The target was a helix-turn-helix protein from Bacillota.

Target sequence: MSFKKVNEKLEINKRLKNDTELKKAYDEAQREYEIVKQLVKMRNEMGLSQSDVAKKSGLTQQMVSRIETVDNSPTLKNFIKYIDSVGLEIKIVKKTEGMEYSKV

Starting minibinder sequence: SIRENRVELKAEAIELIGELQAEVASLERRVAAAGGTDEPLLEETIEVKRQIPFLRGFADRITARL

Predicted structure:
């Protein structure tokens, strides 16, 4: 069952329409889900197994699996080890709130 | 009412967790039967498993607001 199907079964759009507080909480959790989903997709595209990531990162295979299923939030240190092991880097950027693009 | 909708949504999220747990068990048996090397099946398994802690965390957030 896909994430889209889960949301349809729960009628999320309808049920959160008038509940701004719960909608924000839902959207925050959804962002975490989507980030980790993209990380797993990238790992698969690189031909790396969970065991390969564990070996490269120094994490246990159980910890790699927990990171990839969002099963207990990882420490920042362990998340960085995962990221490095799949050949990615983290960049911190400011949000574009109408700075450079919206006023040329 | 908002409170009634929150209560119903929590109950349905918990029920859906049970359905997803059963789906994960079925997927894991299929992964084992395929020798653990079916990449599309492994990816599907990880994706479905990820939804369970998301729904648990969401249900907890609903409870905090009841």
């Amino acid at each position: 069952m896909s994430f889209k199907k889960v949301n349809e079964k729960l009628e999320i759009n309808k049920r959160l329409k008038n509940d701004t507080e719960l909608k924000k909480a839902y959207d925050e959790a959804q962002r975490e889900y989507e980030i980790v989903k993209q990380l797993v997709k990238m790992r698969n595209e690189m031909g790396l197994s969970q065991s390969d990531v564990a070996k490269k990162s120094g994490l246990t295979q159980q910890m790699v699996s927990r990171i990839e299923t969002v099963d207990n939030s990882p420490t920042l240190k362990n998340f960085i080890k995962y990221i490095d092991s799949v050949g990615l880097e983290i960049k911190i950027v400011k949000k574009t709130e109408g700075m450079e693009y919206s006023k040329v | 009412s908002i409170r009634e909708n929150r209560v119903e949504l929590k109950a349905e999220a918990i029920e859906l967790i049970g359905e997803l747990q059963a789906e994960v068990a079925s997927l894991e048996r299929r992964v084992a039967a395929a020798g653990g090397t079916d990449e599309p099946l492994l990816e599907e398994t990880i994706e479905v498993k990820r939804q369970i802690p998301f729904l648990r965390g969401f249900a907890d957030r609903i409870t905090a607001r009841l």

All structures and binding outcomes described here were computed, not measured.

The first step, p.Arg50Gln, replaced an arginine in binder helix 2 that lay against target Tyr33, Val36, Lys37, Thr69 and Val70 and hydrogen-bonded to the Glu68 backbone. Introducing it raised predicted affinity, and the variant became the reference, the design that subsequent substitutions were made in and compared with. Glutamine kept the Tyr33 contact and the Glu68 bond and added a bond to the Val70 backbone. A neutral amide may have suited this backbone better than a positive charge near Lys37.

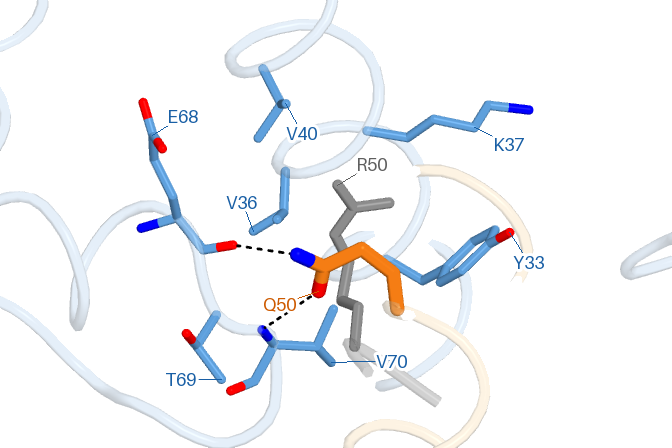
Binder p.Arg50Gln, with the old side chain in gray, the new one in orange, and target residues including Tyr33, Glu68 and Val70 in blue. Here and below, any dashes link polar atoms that lie close in one sampled model; the discussion ignores those that don't recur across predictions.

The substitution p.Ile46Leu altered a helix 2 residue that touched target Val40. The variant was predicted to bind about as well as the reference and was not kept. Leucine made no steady target contact, suggesting that the Val40 contact contributed little.

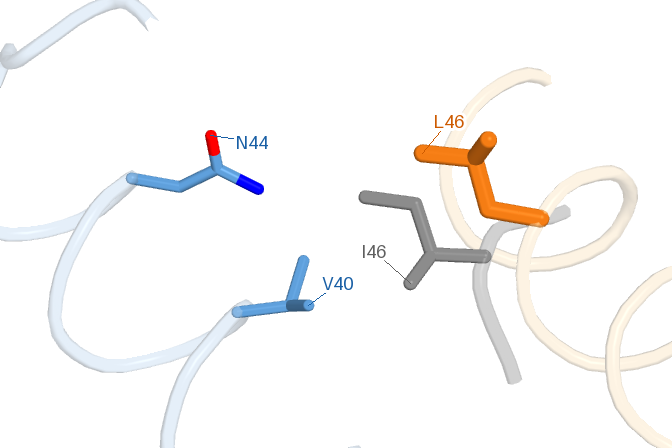
Binder p.Ile46Leu with target Val40 and Asn44.

Next came p.Phe54Ile, at a helix 2 position surrounded by target Phe3, Tyr26, Ala29, Tyr33 and Val70. Modelled binding dropped sharply, and phenylalanine was retained. Isoleucine still met Phe3, Tyr33 and Val70 but missed Tyr26 and Ala29, probably because it was too small to span this aromatic pocket.

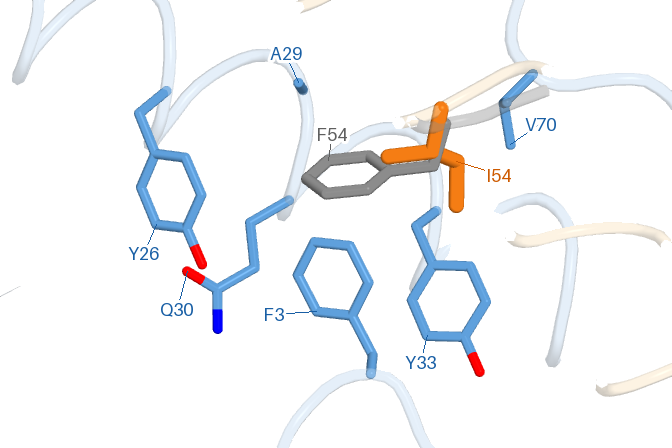
Binder p.Phe54Ile with target Phe3, Tyr26, Ala29 and Tyr33.

At the same site, p.Phe54Glu exchanged the ring among those target aromatics for a carboxylate. Computed binding was far down against the reference, which stood. The variant could not be placed reliably on the target, so its contacts were unknown. The cost of burying a charge in a largely nonpolar pocket was a plausible cause.

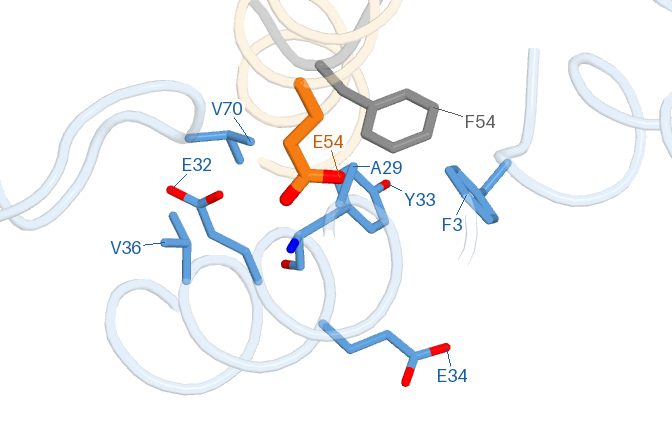
Binder p.Phe54Glu, laid onto the reference pose, with target Phe3, Ala29 and Tyr33.

In helix 2, p.Gln51Leu replaced a residue that hydrogen-bonded to the target Met1 backbone and touched Tyr33. It appeared strongly detrimental to predicted binding and was set aside. Leucine contacted target Met1, Ser2, Phe3, Val6 and Tyr33 without the hydrogen bond, while binder Arg6 lost its salt bridges to target Asp19 and Glu21. Accommodating the branched side chain may have shifted how helix 1 met the target.

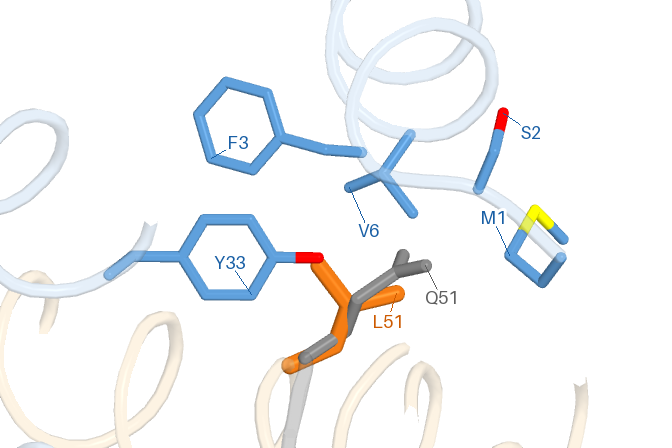
Binder p.Gln51Leu with target Met1, Phe3, Val6 and Tyr33.

The following step, p.Pro53Gly, removed a helix 2 proline that only grazed target Thr69 and Asp71. Introducing glycine greatly raised predicted affinity, and this variant became the reference. Glycine itself hardly met the target, but binder Lys49 and Gln50 gained contacts with target Thr69, and binder Phe54 with target Gln30. Removing the ring probably relieved helical strain and left room for the target loop around Val70.

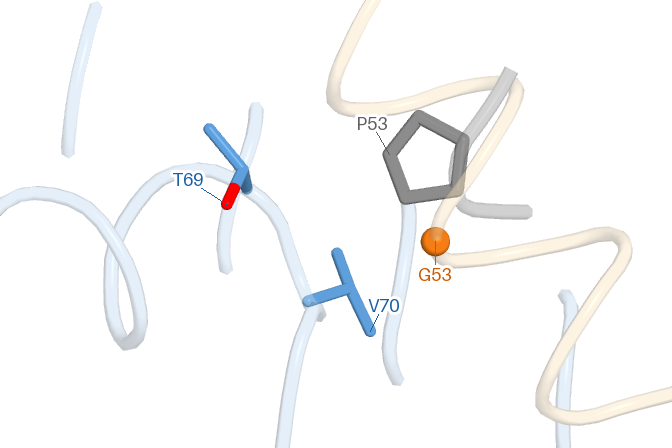
Binder p.Pro53Gly with target Thr69 and Val70.

That glycine, which just brushed target Thr69 and Val70, was then changed by p.Gly53Leu. The variant was expected to bind far less avidly than the reference, so glycine stayed. Leucine reached target Val36, Thr69, Val70 and Asp71, but binder Gln50 lost Thr69. Since leucine generally favors helices, the result suggested that small size mattered more here than helix stability or added contacts.

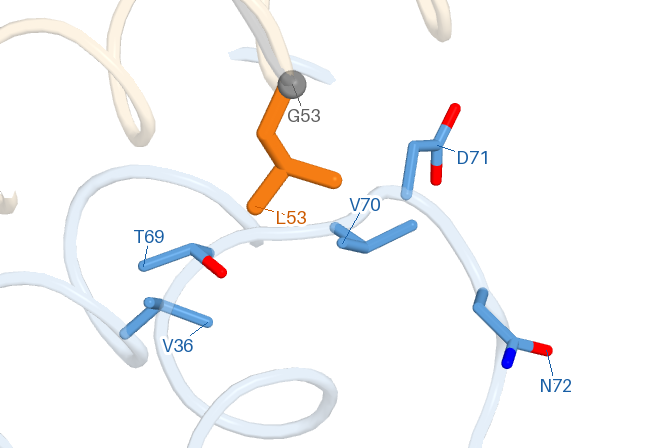
Binder p.Gly53Leu with target Val36, Thr69, Val70 and Asp71.

Another step tried p.Gln51Pro, where glutamine bonded to the target Met1 backbone and touched Ser2. Modelled binding held steady, and the reference was unchanged. Proline only skimmed target Met1, Val6 and Tyr33, so the hydrogen bond seemed dispensable, although a new salt bridge from binder Glu43 to target Arg43 may have compensated.

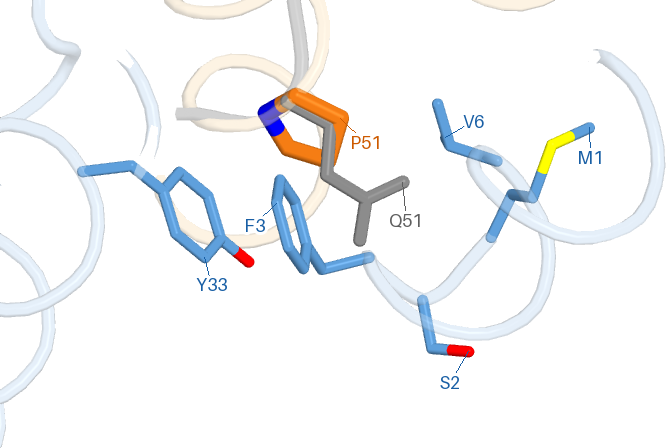
Binder p.Gln51Pro with target Met1, Ser2, Val6 and Tyr33.

Two helix 2 substitutions, p.Gln50Val and p.Phe58Trp, came together. Binder Gln50 had touched target Tyr33 and Thr69 and bonded to the Glu68 backbone, while binder Phe58 had rested on target Leu22 and Tyr26. Predicted binding was down against the reference, and neither was kept. Valine met target Tyr33 and Val36 without the backbone bond; tryptophan kept the old partners and added target Ile12 and Leu16. The binder's own Leu16 lost target Met1 and Val6. Either the missing bond or the larger ring could have been responsible.

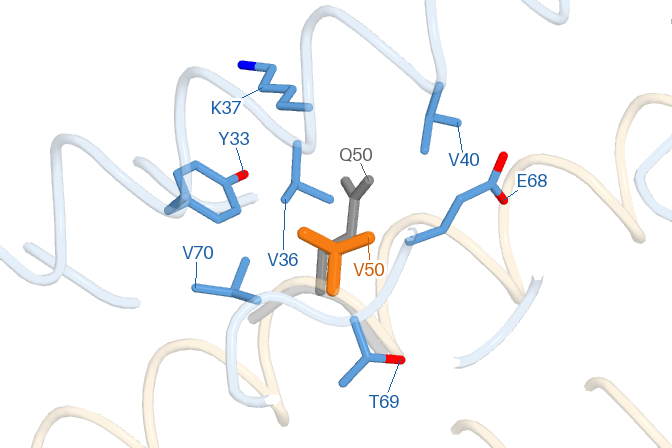
Binder p.Gln50Val with target Tyr33, Val36, Glu68 and Thr69.

The pair p.Glu23Asp and p.Arg65Gln changed a helix 1 glutamate bonded to the target Met1 backbone and a helix 2 arginine salt-bridged to target Glu21. Together they appeared inconsequential for computed binding and were not adopted. The shorter aspartate had no steady contact, while glutamine stayed against Glu21 and bonded to its backbone. Neither original interaction seemed essential.

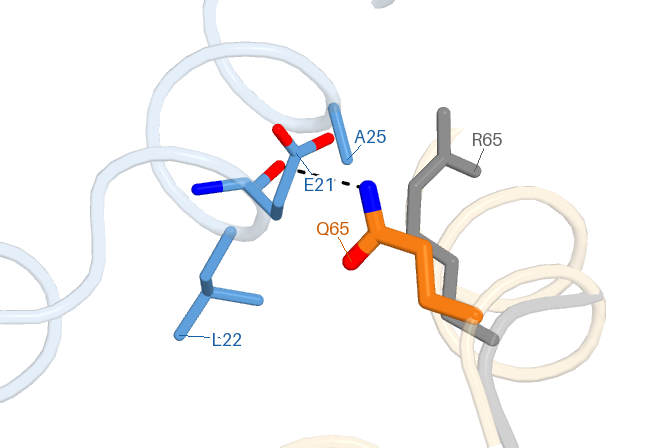
Binder p.Arg65Gln with target Glu21, Leu22 and Ala25.

The single substitution p.Gln50Ile replaced the amide that met target Tyr33, Thr69 and the Glu68 backbone. Introducing it lowered predicted affinity, and glutamine remained. Isoleucine lay against target Tyr33, Val36 and Val40 but, like valine, lost the backbone bond. Nonpolar packing apparently could not replace that polar anchor.

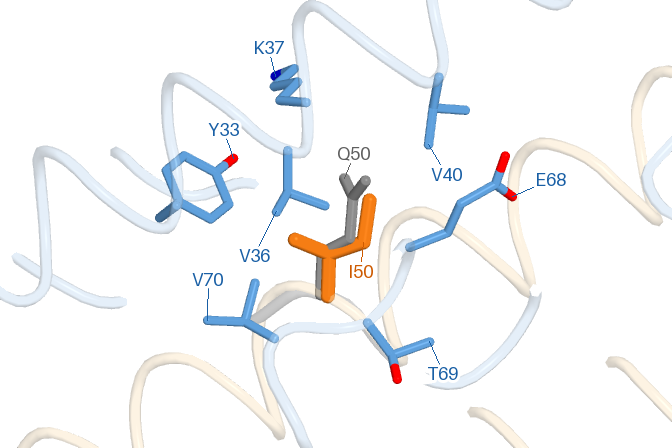
Binder p.Gln50Ile with target Tyr33, Val36, Val40 and Glu68.

In helix 2, p.Glu43Asn was combined with p.Arg65Leu. The glutamate had scarcely reached target Asn44, and the arginine had formed a salt bridge with target Glu21. The variant was predicted to bind more avidly than the reference and replaced it. Asparagine hydrogen-bonded to Asn44, leucine touched target Glu21 and Leu22, and binder Asn5 gained a bond to target Arg15. The new polar bonds or the nonpolar contact may have helped, but neither substitution was tested alone.

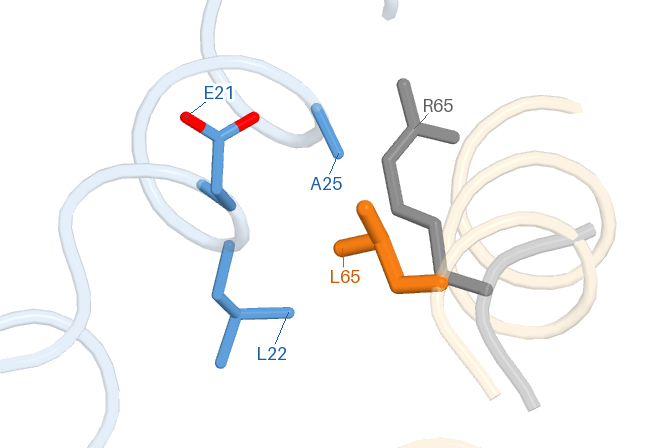
Binder p.Arg65Leu with target Glu21, Leu22 and Ala25.

In helix 1, p.Leu9Gly was tried at a residue nestled among target Leu10, Ile12, Arg15 and Leu22. Modelled binding held level, and leucine was retained. Glycine made only glancing contact with Leu10 and Arg15. New interactions of binder Asn5 and Glu8 with target Arg15 may have offset the loss, though the contacts did not fully explain this tolerance.

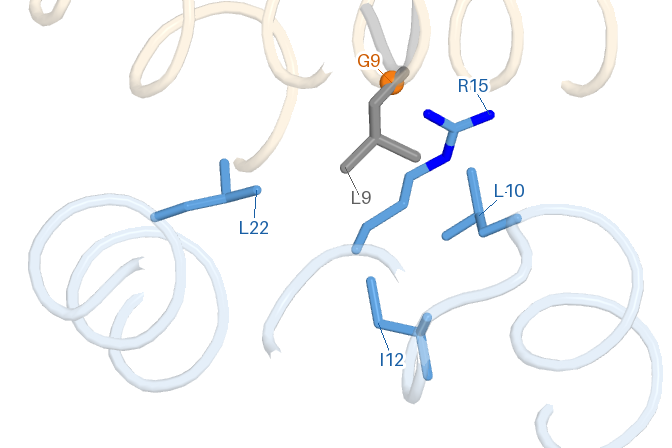
Binder p.Leu9Gly with target Leu10, Ile12, Arg15 and Leu22.

Also in helix 1, p.Glu19Ile replaced the salt-bridge partner of target Lys9. Predicted binding was flat against the reference, which stayed in place. Isoleucine only grazed target Met1. The bridge may have been worth little, or balanced by a new one between binder Glu8 and target Arg15.

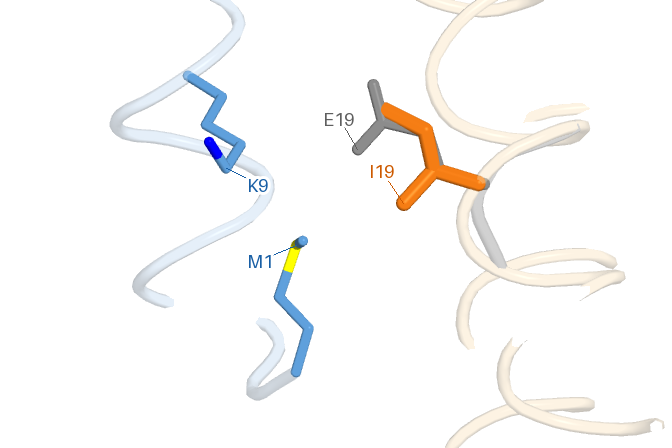
Binder p.Glu19Ile with target Met1 and Lys9.

The substitution p.Gln51Met changed the glutamine that bonded to the target Met1 backbone and now touched Ser2 and Phe3. It appeared neutral for predicted binding and was not carried forward. Methionine touched the same residues without the bond. Its flexible chain may have fitted more easily than leucine, although leucine had been tested in an earlier reference.

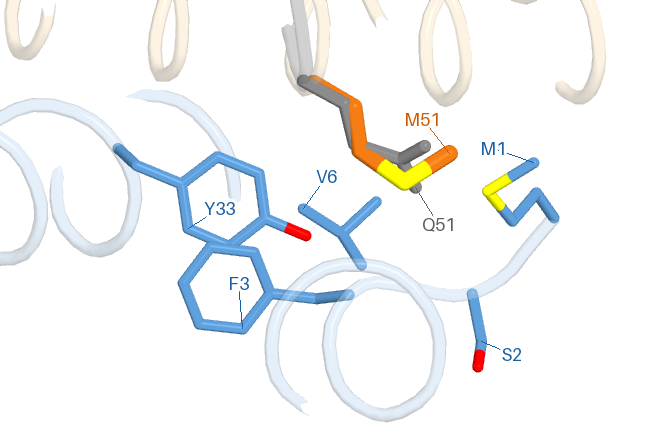
Binder p.Gln51Met with target Met1, Ser2 and Phe3.

A further step paired p.Val7Lys, at a helix 1 position with no steady target contact, with p.Gln51Met, at the glutamine beside target Met1, Ser2 and Phe3. Introducing both left predicted affinity about the same, and the reference stood. Methionine packed as before and lysine found no lasting partner. Binder Asn5 lost its bonds to target Arg15, suggesting that these were not critical.

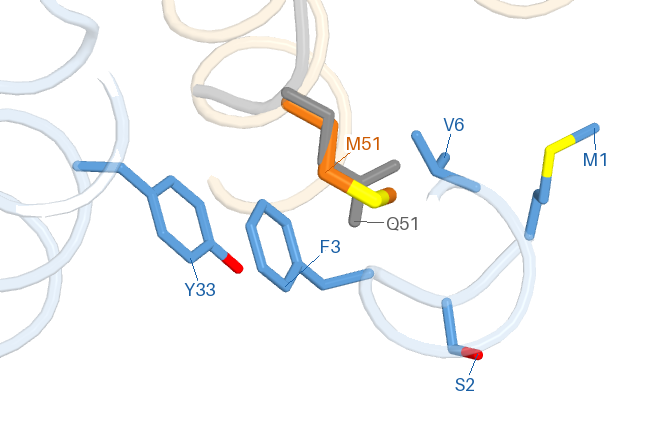
Binder p.Gln51Met, from the paired variant, with target Met1, Ser2 and Phe3.

The best design overall carried p.Glu43Asn, p.Arg50Gln, p.Pro53Gly and p.Arg65Leu. It was predicted to bind far better than the starting design, with a confidently modelled interface.

Final sequence: SIRENRVELKAEAIELIGELQAEVASLERRVAAAGGTDEPLLNETIEVKQQIGFLRGFADRITALL

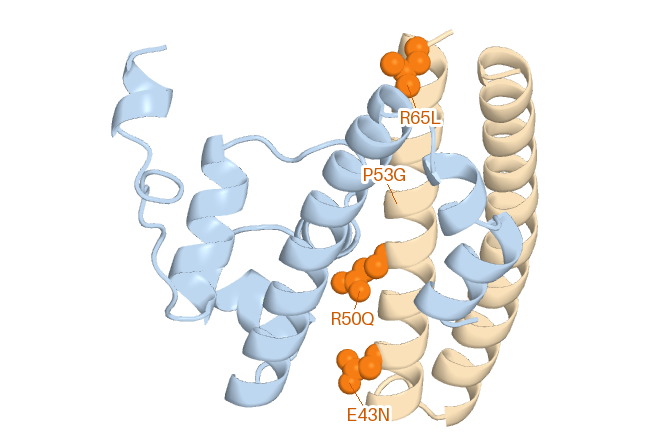
The whole final complex, with the target in pale blue, the binder in pale orange and the side chains that differ from the start as orange spheres.

The predictions chiefly favored three features of binder helix 2: phenylalanine at 54 to fill the pocket of target Phe3, Tyr26 and Tyr33; glutamine at 50 to reach the target Glu68 backbone; and glycine at 53 beside target Thr69 and Val70. Binder Asn43 and Leu65 were favored as a pair. Binder Leu16, Leu55, Phe58 and Ile62 supplied further nonpolar contacts, though none was varied alone, while positions 7, 9, 19, 23 and 46 tolerated the changes tried. The predictions argued against a smaller aliphatic or acidic residue at 54, arginine or a branched nonpolar residue at 50, proline or bulk at 53, and leucine at the otherwise tolerant position 51.